The starting design is an antibody Fv modelled against a RidA family protein from Agromyces tardus.

Target sequence: MGGQVPSPVGFPGDATVRRIADVTITIDTASVDEGGRFVHADDAVAQLCLALVRLEAELTARGLGLSDVVRMRVLAVDPNEAAELADLALERFQPIGAAPEIRCLHVGRMTSPGMLVALSADVTDTTLDREPDESDHEPKD

Starting design: VH: EVQLQQSGAELVKPGASVKLSCTASGFNFLLSFIHWVKQRPEQGLEWIGRIFIYINYIRYDPKFQGKATITADTSSNSAYLQVSSLTSEDTAVYYCARSPVYSTQMDYWGQGTSVTVSS VL: DIQMTQTTSSLSASLGDRVTISCRASQDIYGFLNWYQQKPDGTVKLLIYYADELESGVPSRFSGSGSGTDYSLTISNLEQEDVATYFCQQDFGGQYTFGGGTKLEIK

Computed backbone of the complex, before any changes:
Amino acid sequence: MGGQVPSPVGFPGDATVRRIADVTITIDTASVDEGGRFVHADDAVAQLCLALVRLEAELTARGLGLSDVVRMRVLAVDPNEAAELADLALERFQPIGAAPEIRCLHVGRMTSPGMLVALSADVTDTTLDREPDESDHEPKD
Amino acid sequence: EVQLQQSGAELVKPGASVKLSCTASGFNFLLSFIHWVKQRPEQGLEWIGRIFIYINYIRYDPKFQGKATITADTSSNSAYLQVSSLTSEDTAVYYCARSPVYSTQMDYWGQGTSVTVSS
Amino acid sequence: DIQMTQTTSSLSASLGDRVTISCRASQDIYGFLNWYQQKPDGTVKLLIYYADELESGVPSRFSGSGSGTDYSLTISNLEQEDVATYFCQQDFGGQYTFGGGTKLEIK
């Protein structure tokens, strides 16, 4: 069963898991300023916007971009806003041609008063797949 | 430099609508909030709502839901406020203002547009 | 829903005076309080955000303080250019609200 993803029928005891490509990292962001102060209390849209800006900044610092995000979880307190927040997050990716899986998760509360939303993104680090320039002479499979 | 240039004064009849503009320059319009604020004579300021341009998401104070419509046009770096079903209570100066994404405070304001609703 | 009250609607003072303008919220706003200056010509500028943070380019004679429900703006060494109306504004909740303003004049 080499090279297969886990079976959708879920066989007991025998699953094949394979590292397919890259190291996956998780980046968590929230509505904090450069000094670490939580800002935009009780304003879910502003919190989402800042968390997205911070996600992109963290990606850029690692030589990555929003196109390297494979999945994102929008953690939201208010279920009536949850779908709208997820739709807003998706709109950030559309102009760059990216299509990460975006889900909104309802949570009972956050760590700070007035915090309504946070982000958790799974990112594939594609910079580790590049061969050195001299790899032109290496055998190919 | 940062500028928010608003459209000129309006004299309008009750029951009509008015559309006000706010044209931005000198900053990243796409990564900003544009707010609208109403100031009636001898009364306090009222926050109407804001738009985050790049996501195209608009939030209104509930008192203005259905009364005010905020839109934007990125090709002209402009935000718009439409106020419908005008009454004398809509006579006011309307300001647009910007917030950077890192904050909620309105750090730059336009010059204001006077709207007078009279028969 | 959050009511902001500036009980002093008008204030007269002399050049060089130290002036304090008060602002009260109807509930705790956790320091999410801004101060704006509106000149007679209608020009509005941000002075203070997050209760006590001085906006870039604002003279240091302006300062903010307070917590909970009670906040104040202090202008030390009053100058002629400080003739304006001063508004407090809360941005804690999802509905921003302003105080009624305090008009400052020089005797």
């Amino acid at each position: 069963m080499g090279g297969q993803v886990p079976s959708p029928v879920g066989f007991p005891g025998d699953a094949t898991v394979r590292r397919i490509a890259d190291v996956t990292i998780t980046i968590d962001t929230a509505s904090v300023d450069e000094g670490g102060r939580f800002v935009h209390a009780d304003d879910a849209v502003a919190q989402l916007c800042l968390a997205l800006v911070r996600l992109e900044a963290e990606l850029t610092a690692r030589g990555l971009g929003l196109s390297d995000v494979v999945r994102m979880r929008v953690l939201a307190v208010d279920p009536n806003e949850a779908a709208e927040l997820a739709d807003l997050a998706l709109e950030r990716f559309q102009p760059i041609g990216a299509a990460p899986e975006i889900r909104c998760l309802h949570v009972g509360r956050m760590t700070s008063p007035g915090m309504l939303v946070a982000l958790s993104a799974d990112v594939t680090d594609t910079t580790l797949d590049r061969e050195p320039d001299e790899s032109d002479h290496e055998p190919k499979d | 430099e940062v500028q928010l240039q608003q459209s000129g004064a309006e004299l309008v009849k009750p029951g009509a609508s008015v559309k006000l503009s706010c044209t931005a320059s000198g900053f990243n319009f796409l990564l900003s909030f544009i707010h609208w604020v109403k100031q009636r004579p001898e009364q306090g300021l009222e926050w109407i709502g804001r738009i985050f341009i790049y996501i195209n998401y608009i939030r209104y104070d509930p008192k203005f839901q259905g009364k005010a419509t905020i839109t934007a046009d990125t090709s002209s770096n402009s935000a718009y406020l439409q106020v419908s079903s005008l009454t004398s209570e809509d006579t006011a100066v309307y300001y647009c203002a910007r917030s950077p994404v890192y904050s909620t405070q309105m750090d730059y304001w336009g010059q204001g547009t006077s709207v007078t609703v009279s028969s | 829903d959050i009511q902001m009250t500036q009980t002093t609607s008008s204030l007269s003072a002399s050049l060089g005076d130290r002036v304090t303008i008060s602002c009260r919220a109807s509930q705790d706003i956790y320091g999410f309080l801004n101060w704006y200056q509106q000149k007679p010509d209608g020009t509005v500028k941000l002075l203070i955000y997050y209760a006590d943070e001085l906006e870039s380019g604002v003279p240091s004679r302006f300062s903010g303080s307070g917590s909970g429900t009670d906040y104040s703006l202090t202008i030390s060494n009053l100058e002629q250019e400080d003739v304006a109306t001063y508004f407090c504004q809360q941005d804690f909740g999802g509905q921003y609200t302003f105080g009624g303003g305090t008009k400052l004049e020089i005797k």

Every structure and binding effect here is computed, not measured. Residues are numbered sequentially along each chain.

In CDR-H2, VH F52, Y54, I55 and Y57 cover a helical patch formed by target V45, C49, L88 and R92, while VH R50 and R59 form salt bridges with target D43. In CDR-H3, VH V101 rests against target C49, L50 and V53 and makes a backbone hydrogen bond to target H40. VL F32 and F92 meet the target loop around A41. This design is the baseline until a mutant improves on it.

Is Y to V at VH position 54 something I'd regret ordering? Not really; predicted binding is about the same. The tyrosine lies against target R92 and hydrogen-bonds to it, whereas valine finds no lasting partner. The pose shifts and VH Y57 gains a hydrogen bond to target D43, which may compensate.

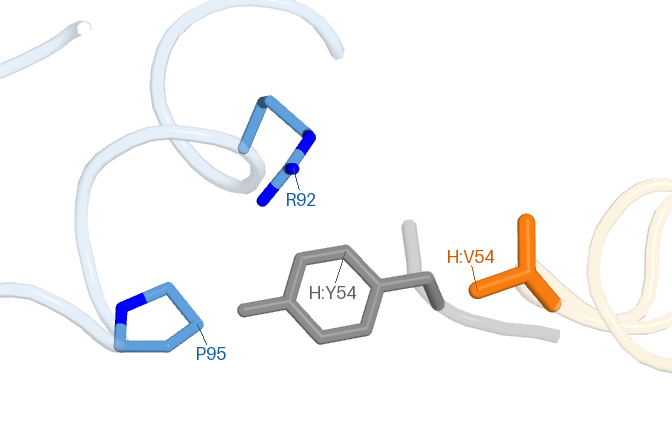
Y to V at VH position 54, with the old side chain gray, the new one orange, and target R92 and P95 blue. In every panel, a dashed line is a polar contact in that particular model; the discussion ignores those that don't recur across predictions.

Does binding get worse or better with Y to L at VH position 57? Most likely neither, by the prediction. Leucine keeps the hydrophobic contact with target V45 but gives up target L88, suggesting that the ring's longer reach is dispensable.

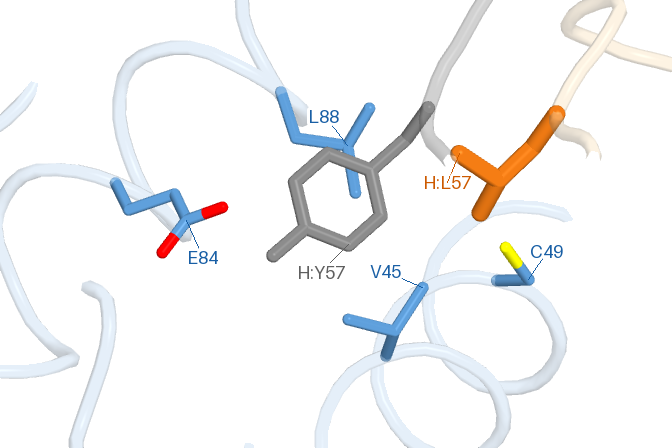
Y to L at VH position 57, with target V45, C49, E84 and L88.

Following I to T at VH position 55, how does the mutant compare with the baseline? It is predicted to bind comparably. The smaller, more polar threonine still touches target C49 but loses target L88. Elsewhere, VH R59 gains a hydrogen bond to the backbone of target D42, while VL contacts with that loop fall away.

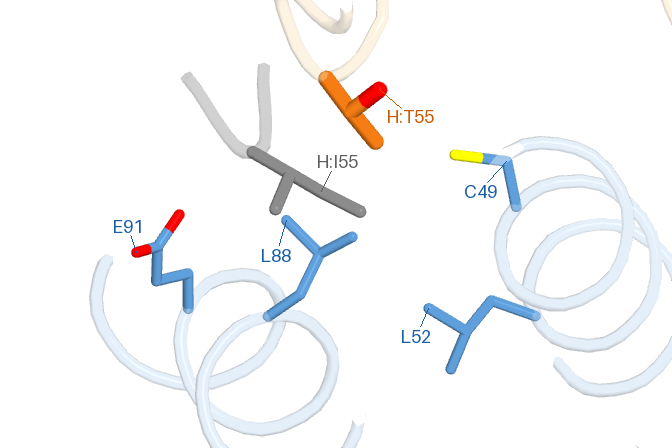
I to T at VH position 55, with target C49, L52, L88 and E91.

Does Y to G at VH position 57 cost us anything? No, modelled binding holds. Glycine has no side chain, so the tyrosine's contacts with target V45 and L88 disappear. They apparently contribute little in this baseline.

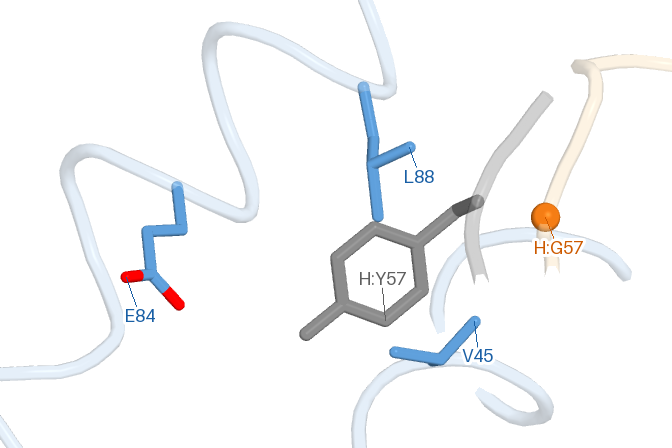
Y to G at VH position 57, with target V45, E84 and L88.

What is the expected effect on affinity of V to W at VH position 101? A decrease. Tryptophan keeps target L50 and V53 and reaches target R54, but loses valine's contact with target C49 and its backbone hydrogen bond to target H40. The bulky ring may keep the loop from settling against the helix.

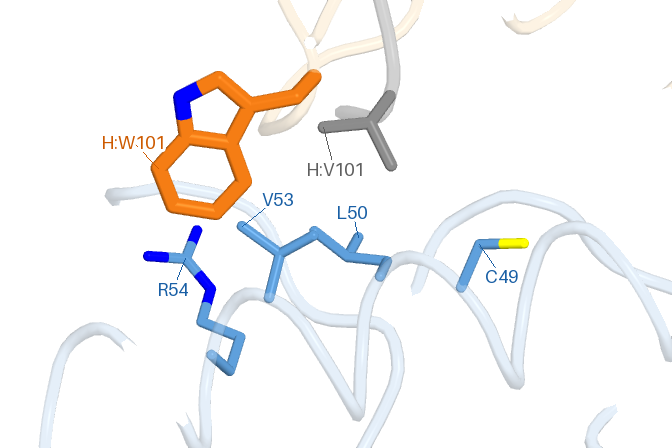
V to W at VH position 101, with target C49, L50, V53 and R54.

Would I regret ordering N to D at VH position 56? Not really; computed binding is essentially unchanged. Asparagine only grazes target E91, and aspartate makes no consistent contact, so the position seems too peripheral for the added charge to matter.

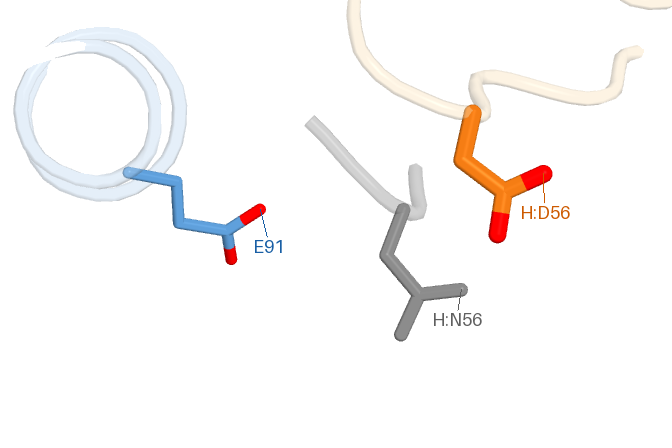
N to D at VH position 56, with target E91.

Can you tell me whether binding gets worse or better with I to P at VH position 55? Neither is expected. Proline touches target C49 and L88 just as isoleucine does, and the loop appears to tolerate its more constrained backbone.

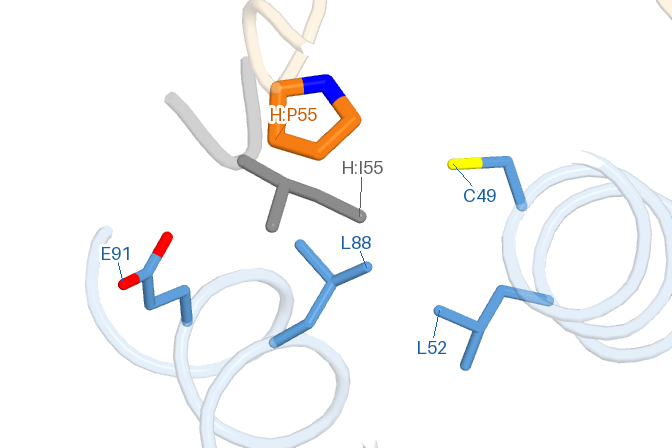
I to P at VH position 55, with target C49, L52, L88 and E91.

After Y to D at VH position 57, how does the mutant stand against the baseline? It is predicted to bind worse. Aspartate keeps target V45, loses target L88 and brings a negative charge close to target D43. Since leucine and glycine lose that same contact harmlessly, charge repulsion is the likely cause.

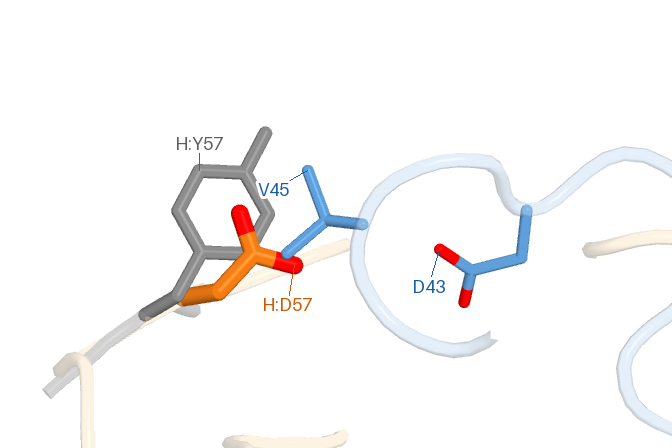
Y to D at VH position 57, with the old binder overlaid on the new pose beside target D43 and V45.

Does V to T at VH position 101 cost any binding? No, it holds in the prediction. Threonine only brushes target L50 and V53, without valine's contact with target C49 or backbone bond to target H40, while VH Y102 picks up target E34 and R54. Threonine is about the size of valine, which suggests that tryptophan's trouble is its bulk more than the missing bond.

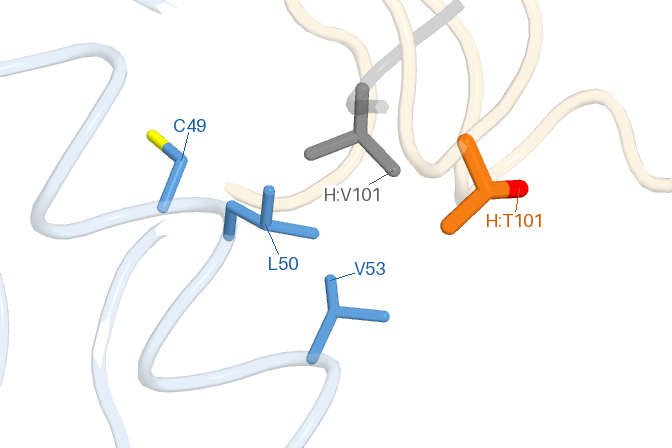
V to T at VH position 101, with target C49, L50 and V53.

What shift in affinity is expected from G to Y at VL position 94? None to speak of. Glycine skims target D42 and tyrosine skims target D43, so the added ring seems to find nothing to settle against.

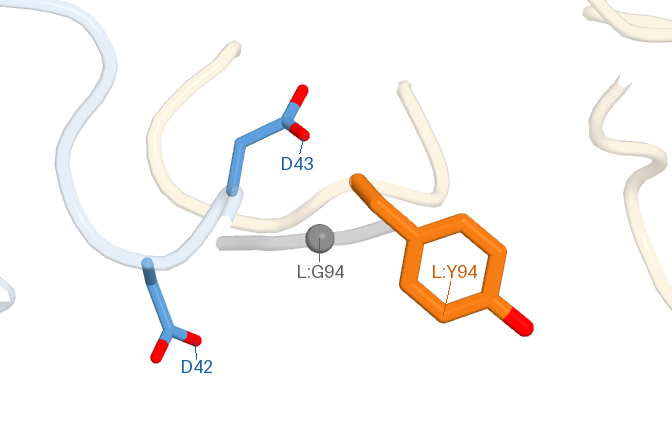
G to Y at VL position 94, with target D42 and D43.

Is I to L at VH position 55 a change I'd regret ordering? No, it greatly improves predicted binding, and this mutant becomes the baseline. Leucine keeps target C49 and trades target L88 for R92. VH Y57 gains a hydrogen bond to target D43 and a contact with target A46, and VH R59 settles against target D43, though some contacts elsewhere are lost. Leucine branches farther from the backbone than isoleucine or threonine and is less constrained than proline, which may seat the loop better. Similar gains at target D43 appear in neutral mutants, however, so the contacts do not fully explain so large an effect.

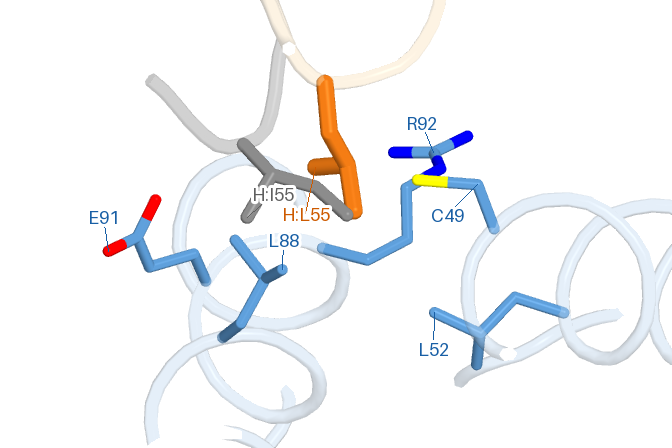
I to L at VH position 55, with target C49, L52, L88, E91 and R92.

Does binding get worse or better with F to Y at VL position 92? Better, by the prediction, and the change joins VH L55 in the baseline. Both residues lie against target A41 and form a hydrogen bond with it, backbone to backbone. A hydroxyl may suit this polar loop, but the unchanged contacts leave the gain unexplained.

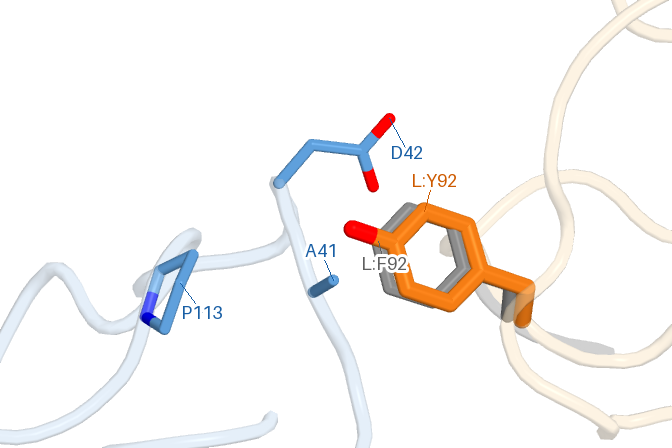
F to Y at VL position 92, with target A41, D42 and P113.

Following G to A at VL position 94, how does the mutant compare with the baseline? Its modelled binding is comparable. In this baseline, the glycine's backbone hydrogen-bonds to that of target A41. Alanine merely grazes that residue, and VL Y92 loses its own backbone bond there. A new contact between VH F52 and target L50 may offset these losses.

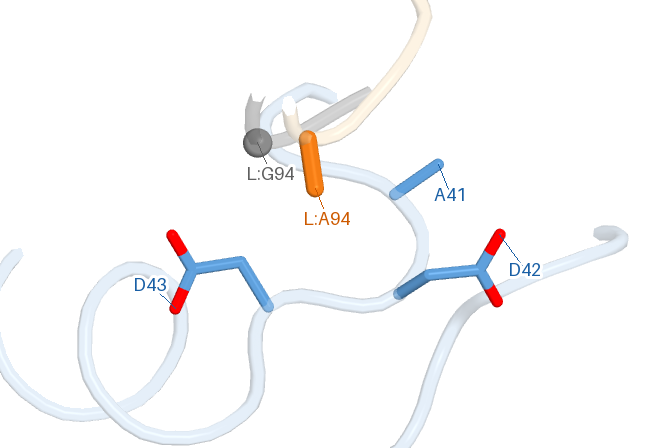
G to A at VL position 94, with target A41, D42 and D43.

Does F to I at VH position 52 cost us anything? No, predicted binding improves, and the change is carried into the baseline. Phenylalanine touches only target C49, whereas isoleucine nestles against target V45, A46 and C49, so a compact branched side chain probably fits this helix better. VH F33 regains target A46, VH Y57 regains target L88, and VH V101 recovers its backbone bond to target H40. These gains apparently outweigh the losses, which include hydrogen bonds from VH R50 to target H40 and from VH Y57 to target D43.

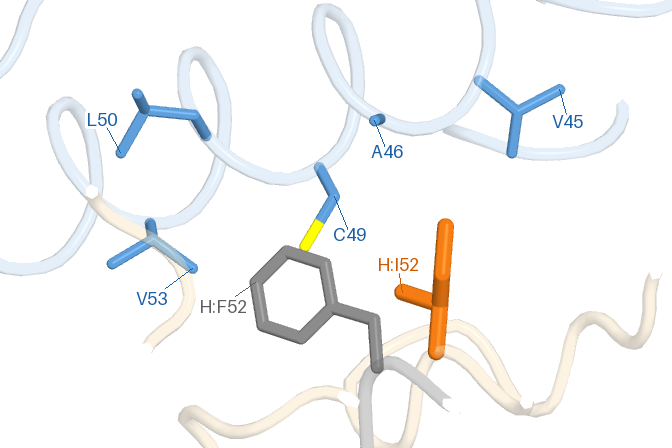
F to I at VH position 52, with target V45, A46, C49, L50 and V53.

What is the expected effect on affinity of Y to E at VH position 54? A decrease, so the tyrosine stays. By now it lies across target C49, L52, V53 and R92 and hydrogen-bonds to target E56 and R92. Glutamate forms a salt bridge with target R92, but abandons the hydrophobic patch and sits near the like charge of target E56. Both drawbacks plausibly matter. The neutral result with valine comes from an earlier baseline, where the tyrosine has less to lose.

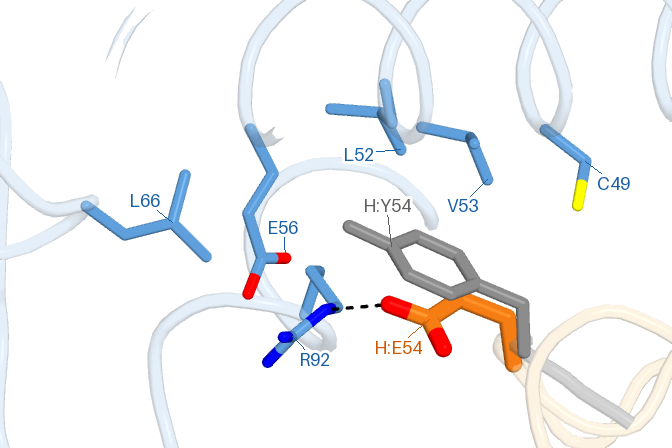
Y to E at VH position 54, with target C49, L52, V53, E56 and R92.

The best design overall combines I to L at VH position 55, F to Y at VL position 92 and F to I at VH position 52. Its interface is modelled with confidence, and it is predicted to bind far better than the start.

Final design: VH: EVQLQQSGAELVKPGASVKLSCTASGFNFLLSFIHWVKQRPEQGLEWIGRIIIYLNYIRYDPKFQGKATITADTSSNSAYLQVSSLTSEDTAVYYCARSPVYSTQMDYWGQGTSVTVSS VL: DIQMTQTTSSLSASLGDRVTISCRASQDIYGFLNWYQQKPDGTVKLLIYYADELESGVPSRFSGSGSGTDYSLTISNLEQEDVATYFCQQDYGGQYTFGGGTKLEIK

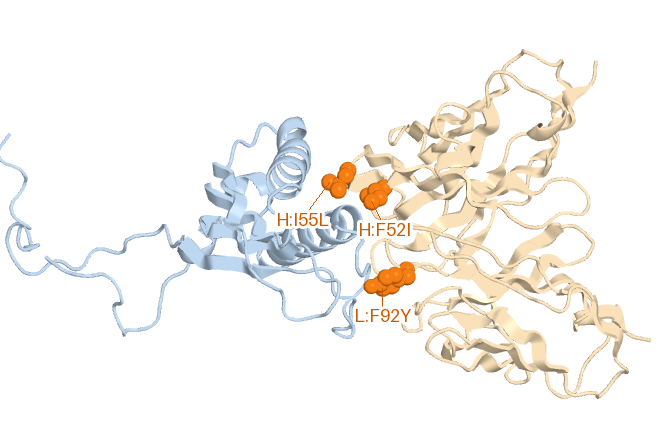
The final complex, with the target pale blue, the binder pale orange and the side chains that differ from the start as orange spheres.

What does this target want from a binder? On the helical patch around target C49, the predictions favor medium-sized aliphatic side chains of a particular shape: isoleucine at VH 52 and leucine at VH 55. Beside them, tyrosine at VH 54 combines hydrophobic contact with hydrogen bonds to target E56 and R92. At the target's loop they favor tyrosine at VL 92, which hydrogen-bonds to target D42 in the final model. VH R50 and R59 pair with target D43, though no mutant tests them.

The predictions also favor a compact residue such as valine or threonine at VH 101, and leave some freedom at VH 56, VH 57 and VL 94. They argue against the bulk of tryptophan at VH 101, and against acidic side chains at VH 54 and VH 57, which face target E56 and D43 respectively.